# Antibody Fv design against an SRPBCC family protein

Target sequence: MPRVERKIEIDAARGNVFEILDDTHMGPKWNLAATEVNEISEGKFAVKSTVGDFTTIRTETIENEKISLKIEGGIFTSMGYILTPKGDKVEATIWGEFDDEKNEKLLLKAGEILLESLKRYAEFLEVGGNPEDFNKKQITVAP

Starting Fv, numbered sequentially along each chain: VH: EVQLLESGGDLIQPGGSLRLSCAASGVNIGDIELSWVRQAPGKGLEWVSIIDYEGDIYYADSVKGRFTISRDNSKNTLYLQMHSLRAEDTAVYYCARYKKLSGFKVWGKGTTVTVSS VL: DIVMTQSPSFLSASVGDRVTITCRASQGIGAWLAWYQQKPGKAPKLLIQAASLLQSGVPSRFSGSGSGTEFTLTISSLQPEDFATYYCQQNDDYPLTFGQGTKVEIK

Backbone model:
């Protein structure tokens, strides 16, 4: 089964990064790849995203380490997050599995966007930023 | 759904000992951070102690050396062993799930400890 | 220890009023602050996390703001069920500390 994977290093506590990922309701607050998230039932969410609409079903949770999701109705079949300690930082890994290889580039880009969004939000919170002041669409001027 | 249920509150004389229990369901307590928070009659909330999922333990200064927090993962139960009880320990004791970003997300119903002659 | 001071300690308001409760920290705590509602005889209930993030199932008339040392909880249109005591709590550093509480009485 085709699989994509992206990694990013985040300068924030692993537990705080996990809490951000674990709270599915708040995804649209920080994640540029997600525009709407609505709970269908416990652990099951309808998602509108940059890669189309789909349903997520939580299949595995290991506190501070791992989240796995089954995907229905989208261009991919499963996805998940893995958090790995890296000294004072944490490495966040996103992976996705899909059937049709034509979707590989789109899914790689969506994963990259998600991880960059996660990094920006987690690091903003780590230094005491107030969530109400966070704008996920704010463009950072490159040096 | 995570649920927490405290028990073991009682009337006890000063200098006595008591053990509180907090039974958890819907989660393995080894995977979460659990805390005791108390509230004296007519007073505000006071944090007492916490044990995290890695087993690191912290206490309020008012209870250090007298109280011991522990957990038994096989029974999915958090404990607070209290020794050398004083009148000022009189309170409702809550078991609560802690998360750094959230604070105290899930609370039990509380159990009442009364320390009186 | 980080001392949390709430203002006012008591307030009385009518249904429909806008209510604001202030919480001050003795040192900067970033946005590491939660708000709780407690009704008589009940355990506290988390309303707001990280200074401004509303908990799922909490009515949108509740909102929080602030960072650093000054924080507010606002109820935009007070309802009869909002009669309660409200607590702020910092989770920046141990020992975790609560404000003394603000009792809201509805006329």
């Amino acid at each position: 089964m085709p699989r994509v994977e992206r990694k990013i290093e985040i300068d924030a506590a692993r537990g705080n990064v996990f809490e951000i990922l674990d709270d599915t309701h708040m995804g649209p607050k920080w994640n540029l790849a997600a525009t709407e998230v609505n709970e269908i039932s416990e652990g099951k969410f309808a998602v509108k995203s940059t890669v189309g609409d789909f349903t997520t079903i939580r299949t595995e949770t290991i506190e501070n380490e791992k989240i796995s999701l089954k995907i229905e109705g989208g261009i991919f079949t499963s996805m998940g997050y893995i958090l790995t300690p890296k000294g004072d930082k944490v490495e966040a890994t996103i992976w996705g599995e899909f059937d049709d290889e034509k979707n590989e580039k789109l899914l790689l880009k969506a994963g990259e966007i998600l991880l960059e969004s996660l990094k920006r939000y987690a690091e903003f919170l780590e230094v005491g930023g107030n969530p109400e002041d966070f704008n996920k669409k704010q463009i950072t001027v490159a040096p | 759904e995570v649920q927490l249920l405290e028990s073991g509150g009682d009337l006890i004389q000063p200098g006595g000992s008591l053990r509180l229990s907090c039974a958890a369901s819907g989660v393995n307590i080894g995977d979460i951070e659990l805390s005791w928070v108390r509230q004296a009659p007519g007073k505000g909330l006071e944090w007492v102690s916490i044990i995290d999922y890695e087993g690191d333990i912290y206490y309020a200064d008012s209870v250090k050396g007298r109280f011991t927090i522990s957990r038994d993962n096989s029974k999915n139960t958090l404990y607070l062993q209290m020794h050398s009880l004083r009148a000022e320990d009189t309170a409702v004791y809550y078991c609560a799930r802690y998360k750094k970003l959230s604070g105290f997300k899930v609370w039990g119903k509380g159990t009442t400890v009364t320390v009186s002659s | 220890d980080i001392v949390m001071t709430q203002s006012p300690s008591f307030l009385s308001a009518s249904v429909g009023d806008r209510v604001t409760i202030t919480c001050r920290a003795s040192q900067g705590i970033g946005a590491w602050l939660a708000w709780y509602q407690q009704k008589p005889g009940k355990a506290p209930k988390l309303l707001i996390q990280a200074a401004s993030l509303l908990q799922s199932g909490v009515p949108s008339r509740f909102s929080g703001s602030g960072s650093g040392t000054e924080f507010t909880l606002t109820i935009s249109s007070l309802q009869p069920e909002d009669f309660a005591t409200y607590y702020c709590q910092q989770n920046d550093d141990y020992p975790l500390t609560f404000g003394q509480g603000t009792k809201v009485e509805i006329k």

All structures and outcomes described here were computed rather than measured, and real binding may differ.

## 1. Light-chain G30I

Predicted binding dropped with light-chain G30I. In the reference, initially the starting Fv, this CDR-L1 glycine only grazed target G128. The variant could not be placed reliably on the target, but a branched isoleucine may have crowded the target loop or restricted the CDR backbone.

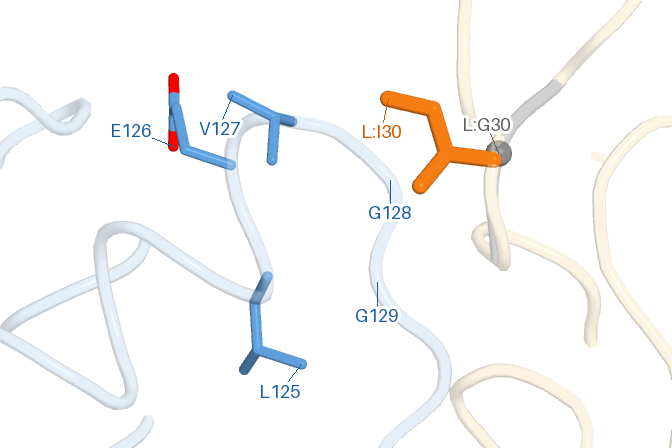
Light-chain G30I overlaid on the reference pose near target L125 to G129, with the old side chain gray, the new one orange and target residues blue. Each close-up shows one of several predicted models, with close polar atoms joined by dashes; the description keeps to bonds found in a majority of the models.

## 2. Light-chain S52Q

Light-chain S52Q was predicted to bind more weakly than the reference. In CDR-L2, S52 hydrogen-bonded to target N130 and the backbone of E132, and also lay against E132. The variant's pose was uncertain. Glutamine can form hydrogen bonds too, but probably reached too far for these close partners.

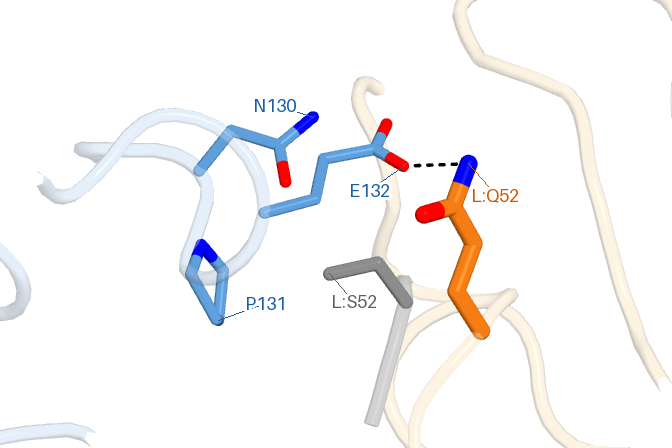
Light-chain S52Q with target N130, P131 and E132.

## 3. Light-chain S52K

With light-chain S52K, recognition of the target was expected to deteriorate. Lysine might in principle pair with target E132, but no dependable pose emerged. A long, flexible cation was probably a poor replacement for the serine's short-range hydrogen bonds.

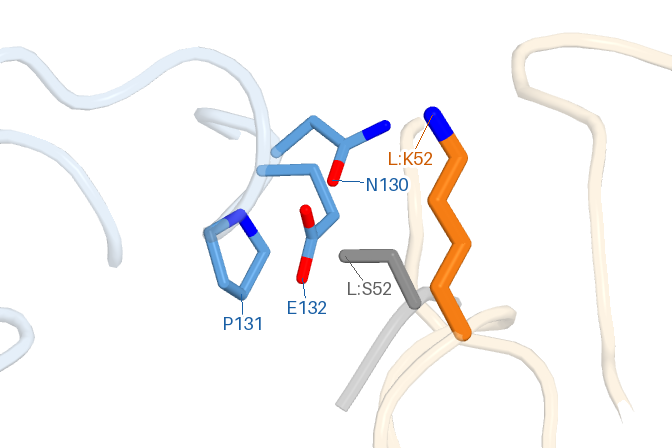
Light-chain S52K beside target N130, P131 and E132.

## 4. Heavy-chain L101Y

Given heavy-chain L101Y, computed binding fell sharply. The CDR-H3 leucine rested against target E19 and L125, both in helices. The model could not settle on a complex for the tyrosine, whose rigid ring and polar tip may not have fitted between them.

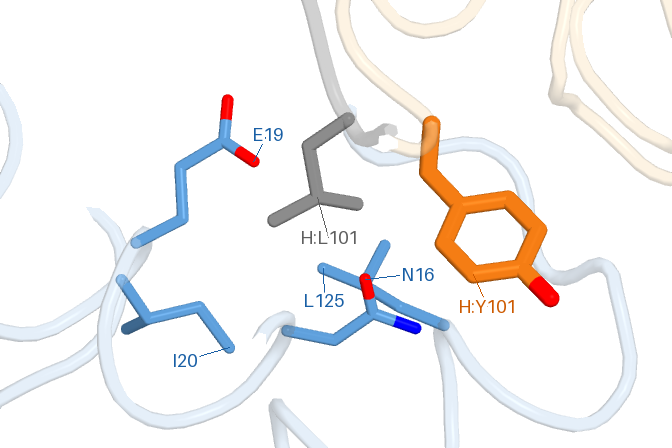
Heavy-chain L101Y overlaid on the reference pose near target N16, E19, I20 and L125.

## 5. Light-chain L53F

The light-chain L53F variant was predicted to be a weaker binder than the reference. L53, in CDR-L2, made a nonpolar contact with target P131, whereas the phenylalanine's contacts could not be established. Since both side chains are hydrophobic, size or shape was the likelier problem.

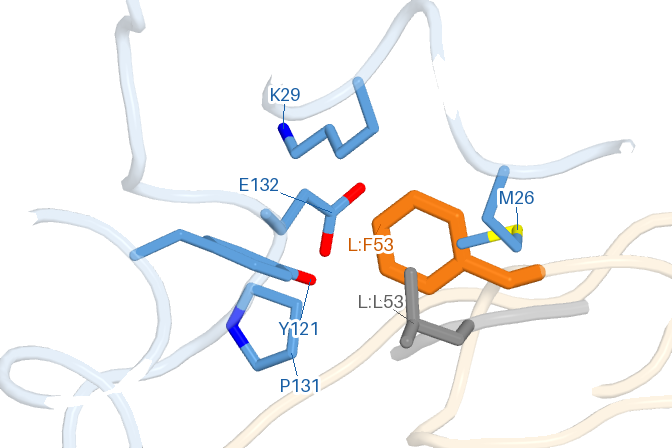
Light-chain L53F with target M26, Y121, P131 and E132.

## 6. Heavy-chain K100W

Heavy-chain K100W was expected to impair recognition severely. This CDR-H3 lysine only brushed target N16 and E19, and the variant lacked a trustworthy pose. Tryptophan may have been too bulky, and it also removed a positive charge near an acidic surface.

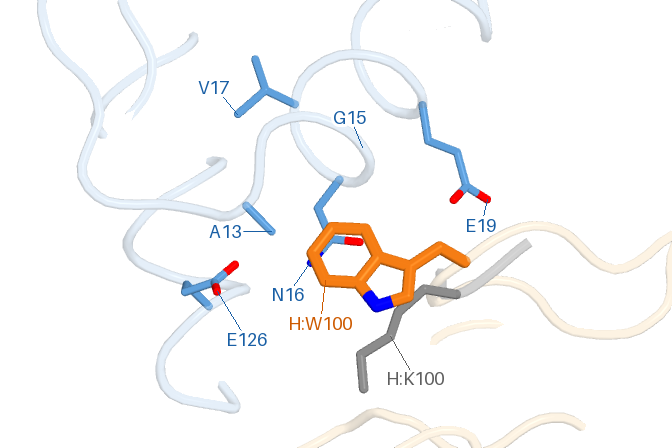
Heavy-chain K100W overlaid on the reference pose near target G15, N16, E19 and E126.

## 7. Heavy-chain S102E

Modelled binding dropped steeply with heavy-chain S102E. In CDR-H3, S102 hydrogen-bonded to target E19 through both backbone and side chain. No reliable arrangement was found for the variant, plausibly because a hydroxyl donor had become a carboxylate that would repel E19.

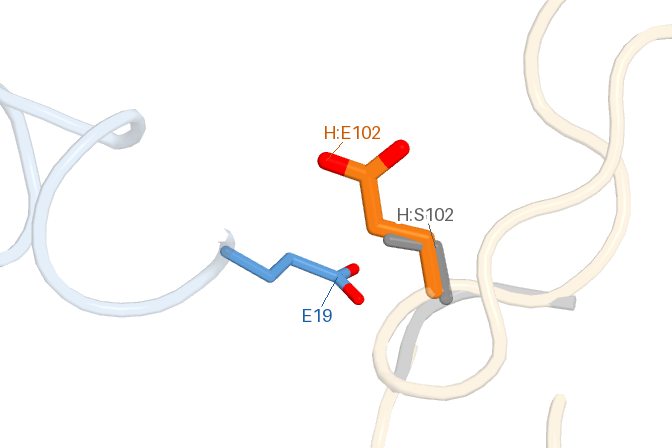
Heavy-chain S102E overlaid on the reference pose beside target E19.

## 8. Heavy-chain Y53D

Heavy-chain Y53D was predicted to bind far more weakly than the reference. The CDR-H2 tyrosine touched target R14 and N64 only lightly, and the variant's position was unresolved. Those faint contacts did not explain so large a loss, though adding an acid near target E63 may have contributed.

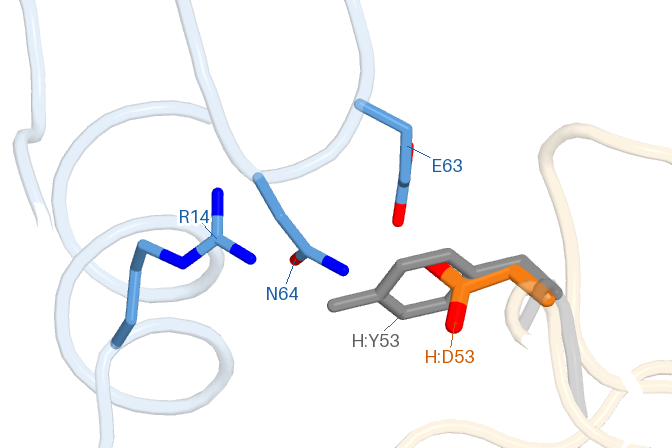
Heavy-chain Y53D overlaid on the reference pose near target R14, E63 and N64.

## 9. Heavy-chain K99Y

With heavy-chain K99Y, expected recognition deteriorated greatly. K99, in CDR-H3, lay along target E19 and formed a salt bridge with D22. The variant had no well-defined pose, and a neutral tyrosine could not have replaced that charge pairing.

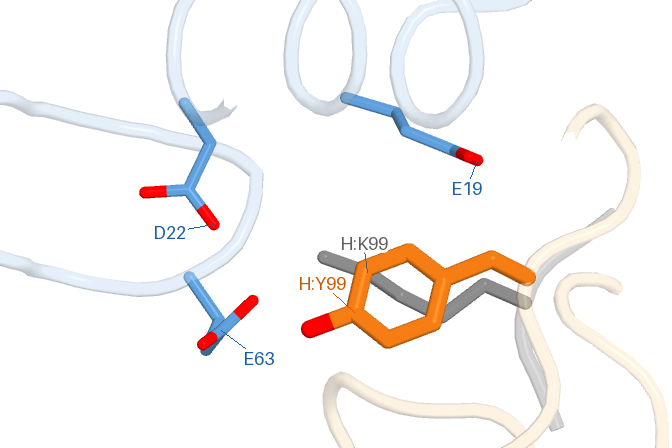
Heavy-chain K99Y with target E19, D22 and E63.

## 10. Light-chain S52A

Given light-chain S52A, predicted binding declined. Alanine lacks the hydroxyl that serine offered to target N130 and E132, and the pose was again uncertain. Together with the glutamine and lysine variants, this suggested that the position needed both a small side chain and hydrogen bonding.

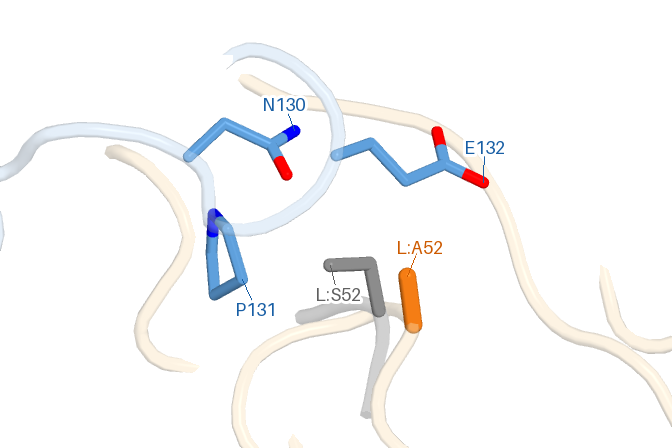
Light-chain S52A with target N130, P131 and E132.

## 11. Heavy-chain K99R

Heavy-chain K99R was predicted to bind more strongly than the reference. Arginine kept the lysine's contact with target E19 and salt bridge to D22, and added a salt bridge to E63. Its broad guanidinium group apparently let it span the acidic helix and the neighboring loop. Heavy-chain L101 also gained contact with target I20. This variant became the reference.

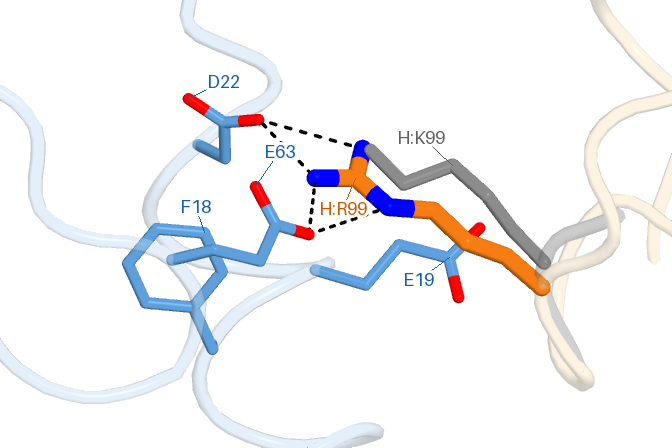
Heavy-chain K99R with target F18, E19, D22 and E63.

## 12. Heavy-chain K100R

With heavy-chain K100R, recognition was expected to stay about the same. Like lysine, arginine skimmed target N16 and E19, and it reached E126 without forming a salt bridge. At target N64, heavy-chain D31 gained a backbone hydrogen bond while heavy-chain Y53 lost its packing. Unlike tryptophan, a flexible cation seemed to be tolerated here. K100 was retained.

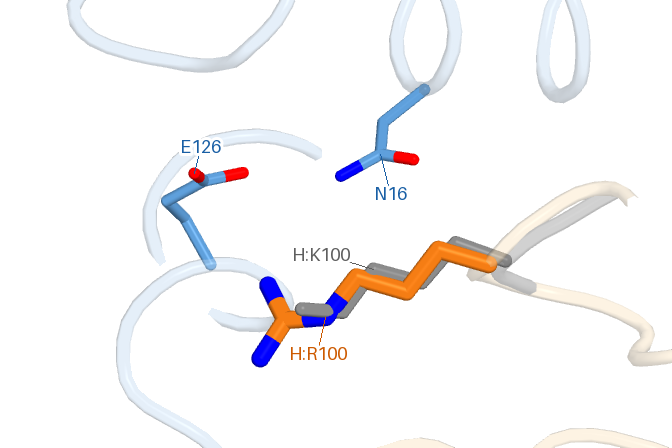
Heavy-chain K100R near target N16 and E126.

## 13. Light-chain D92E

Computed binding stayed roughly level with light-chain D92E. Neither residue made persistent contact with the target from this CDR-L3 position, so lengthening the acid probably had little to affect. The reference was unchanged.

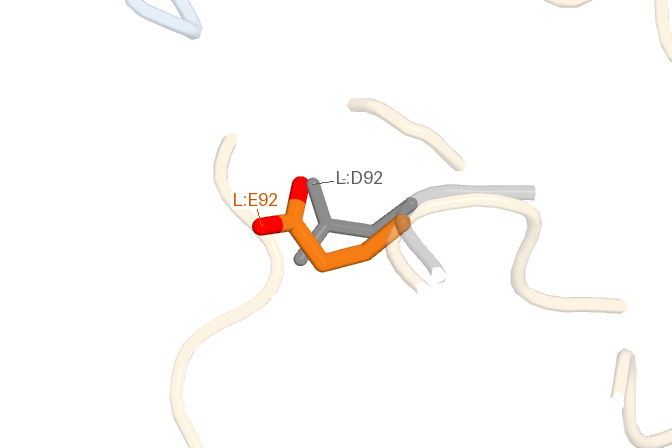
Light-chain D92E, with no target residue close enough to be drawn.

## 14. Light-chain W32F

Light-chain W32F was predicted to bind more tightly than the reference. The CDR-L1 tryptophan sat against target L125 and E126, whereas phenylalanine lay on G128. Glycine exposes its backbone, which may have suited the smaller flat ring.

Elsewhere, heavy-chain D31 gained a backbone hydrogen bond to target N64, and heavy-chain K100 settled against target N16. Packing was lost between heavy-chain Y53 and target N64, and between light-chain S56 and target H25. The benefit may therefore have involved a wider shift in fit. W32F joined K99R in the reference.

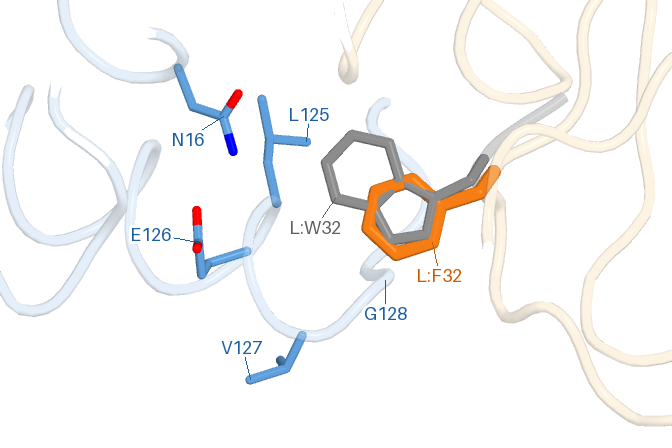
Light-chain W32F with target L125, E126, V127 and G128.

## 15. Heavy-chain R99Y

Heavy-chain R99Y was expected to weaken recognition drastically. It removed the arginine that lay along target E19 and bridged D22 and E63, and left no credible pose. Tyrosine had fared similarly in place of lysine, supporting a need for positive charge here.

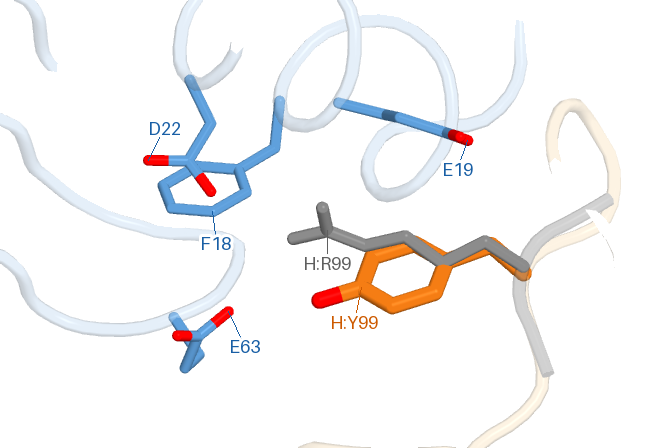
Heavy-chain R99Y with target F18, E19, D22 and E63.

## 16. Heavy-chain D31Q

Predicted binding rose with heavy-chain D31Q. In CDR-H1, both residues packed against target E63 and hydrogen-bonded through the backbone to N64. Neutral glutamine probably relieved repulsion from E63 while preserving the fit. Heavy-chain V27 gained contact with target E63 and heavy-chain Y53 regained its packing on target N64, while heavy-chain K100 lost its packing on target N16. D31Q was carried into the reference.

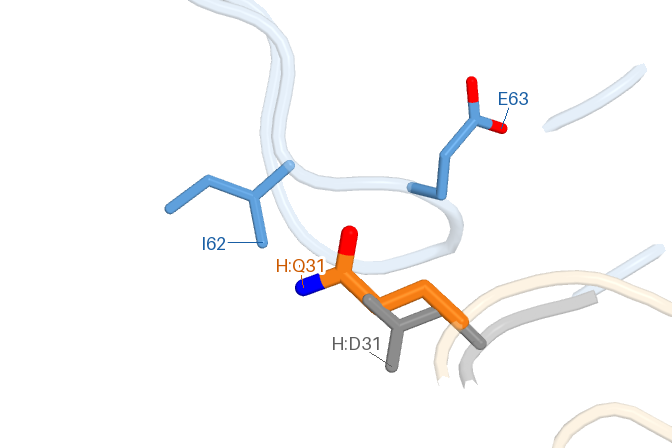
Heavy-chain D31Q with target I62 and E63.

## 17. Light-chain F32G

Light-chain F32G was predicted to bind much more weakly than the reference. Phenylalanine had covered target G128, but glycine made no lasting contact. Light-chain A31 lost its backbone hydrogen bond to G128, and heavy-chain Y53 lost its hydrogen bond and packing with target G15.

A new salt bridge from heavy-chain K105 to target D23 and a backbone hydrogen bond from light-chain L54 to target H25 did not compensate. The ring seemed to help seat the whole Fv, and F32 was retained.

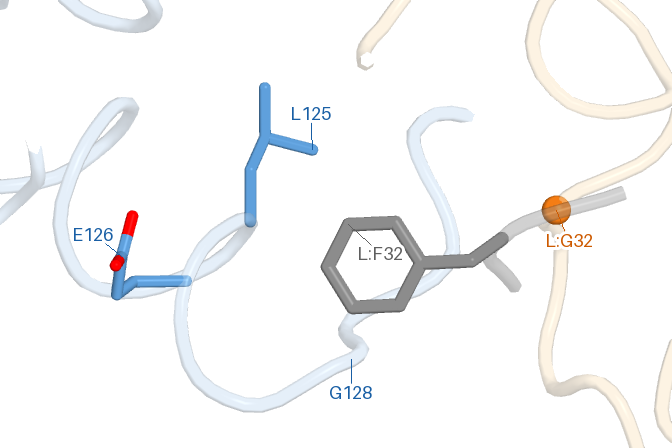
Light-chain F32G with target L125, E126 and G128.

## Final design

The best design combined heavy-chain K99R and D31Q with light-chain W32F. It was predicted to bind far better than the starting Fv, with moderate confidence in the modelled interface.

Final sequences: VH: EVQLLESGGDLIQPGGSLRLSCAASGVNIGQIELSWVRQAPGKGLEWVSIIDYEGDIYYADSVKGRFTISRDNSKNTLYLQMHSLRAEDTAVYYCARYRKLSGFKVWGKGTTVTVSS VL: DIVMTQSPSFLSASVGDRVTITCRASQGIGAFLAWYQQKPGKAPKLLIQAASLLQSGVPSRFSGSGSGTEFTLTISSLQPEDFATYYCQQNDDYPLTFGQGTKVEIK

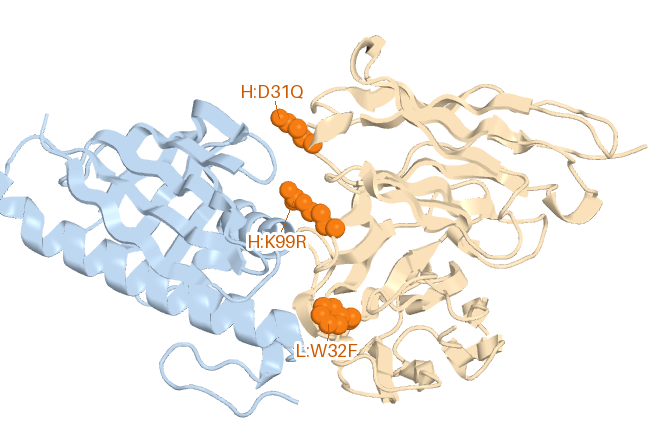
The final complex, with the target pale blue, the binder pale orange and side chains that differ from the start shown as orange spheres.

## What the target wants from a binder

On the heavy chain, the predictions favored complementing the acidic patch of target E19, D22 and E63. Arginine was the best residue tried at position 99, bridging D22 and E63, while R97 also paired with E63. Neutral glutamine was preferred to aspartate at 31. Leucine at 101 suited the surface around target I20 and L125, and serine at 102 supplied hydrogen bonds to E19. Tyrosine at 53 met target G15 and N64, and position 100 accepted either lysine or arginine.

On the light chain, the predictions favored a close fit along target G128 to E132. This meant glycine at 30, phenylalanine at 32 against G128, serine at 52 for N130 and E132, and leucine at 53 against P131. Backbone hydrogen bonds from light-chain A31 to target G128, and from framework G66 to target N130, completed this side.

The predictions argued against aromatics at heavy-chain 99 to 101, acids at heavy-chain 53 or 102, added bulk at light-chain 30, 52 or 53, and removal of the hydroxyl at light-chain 52 or the ring at light-chain 32.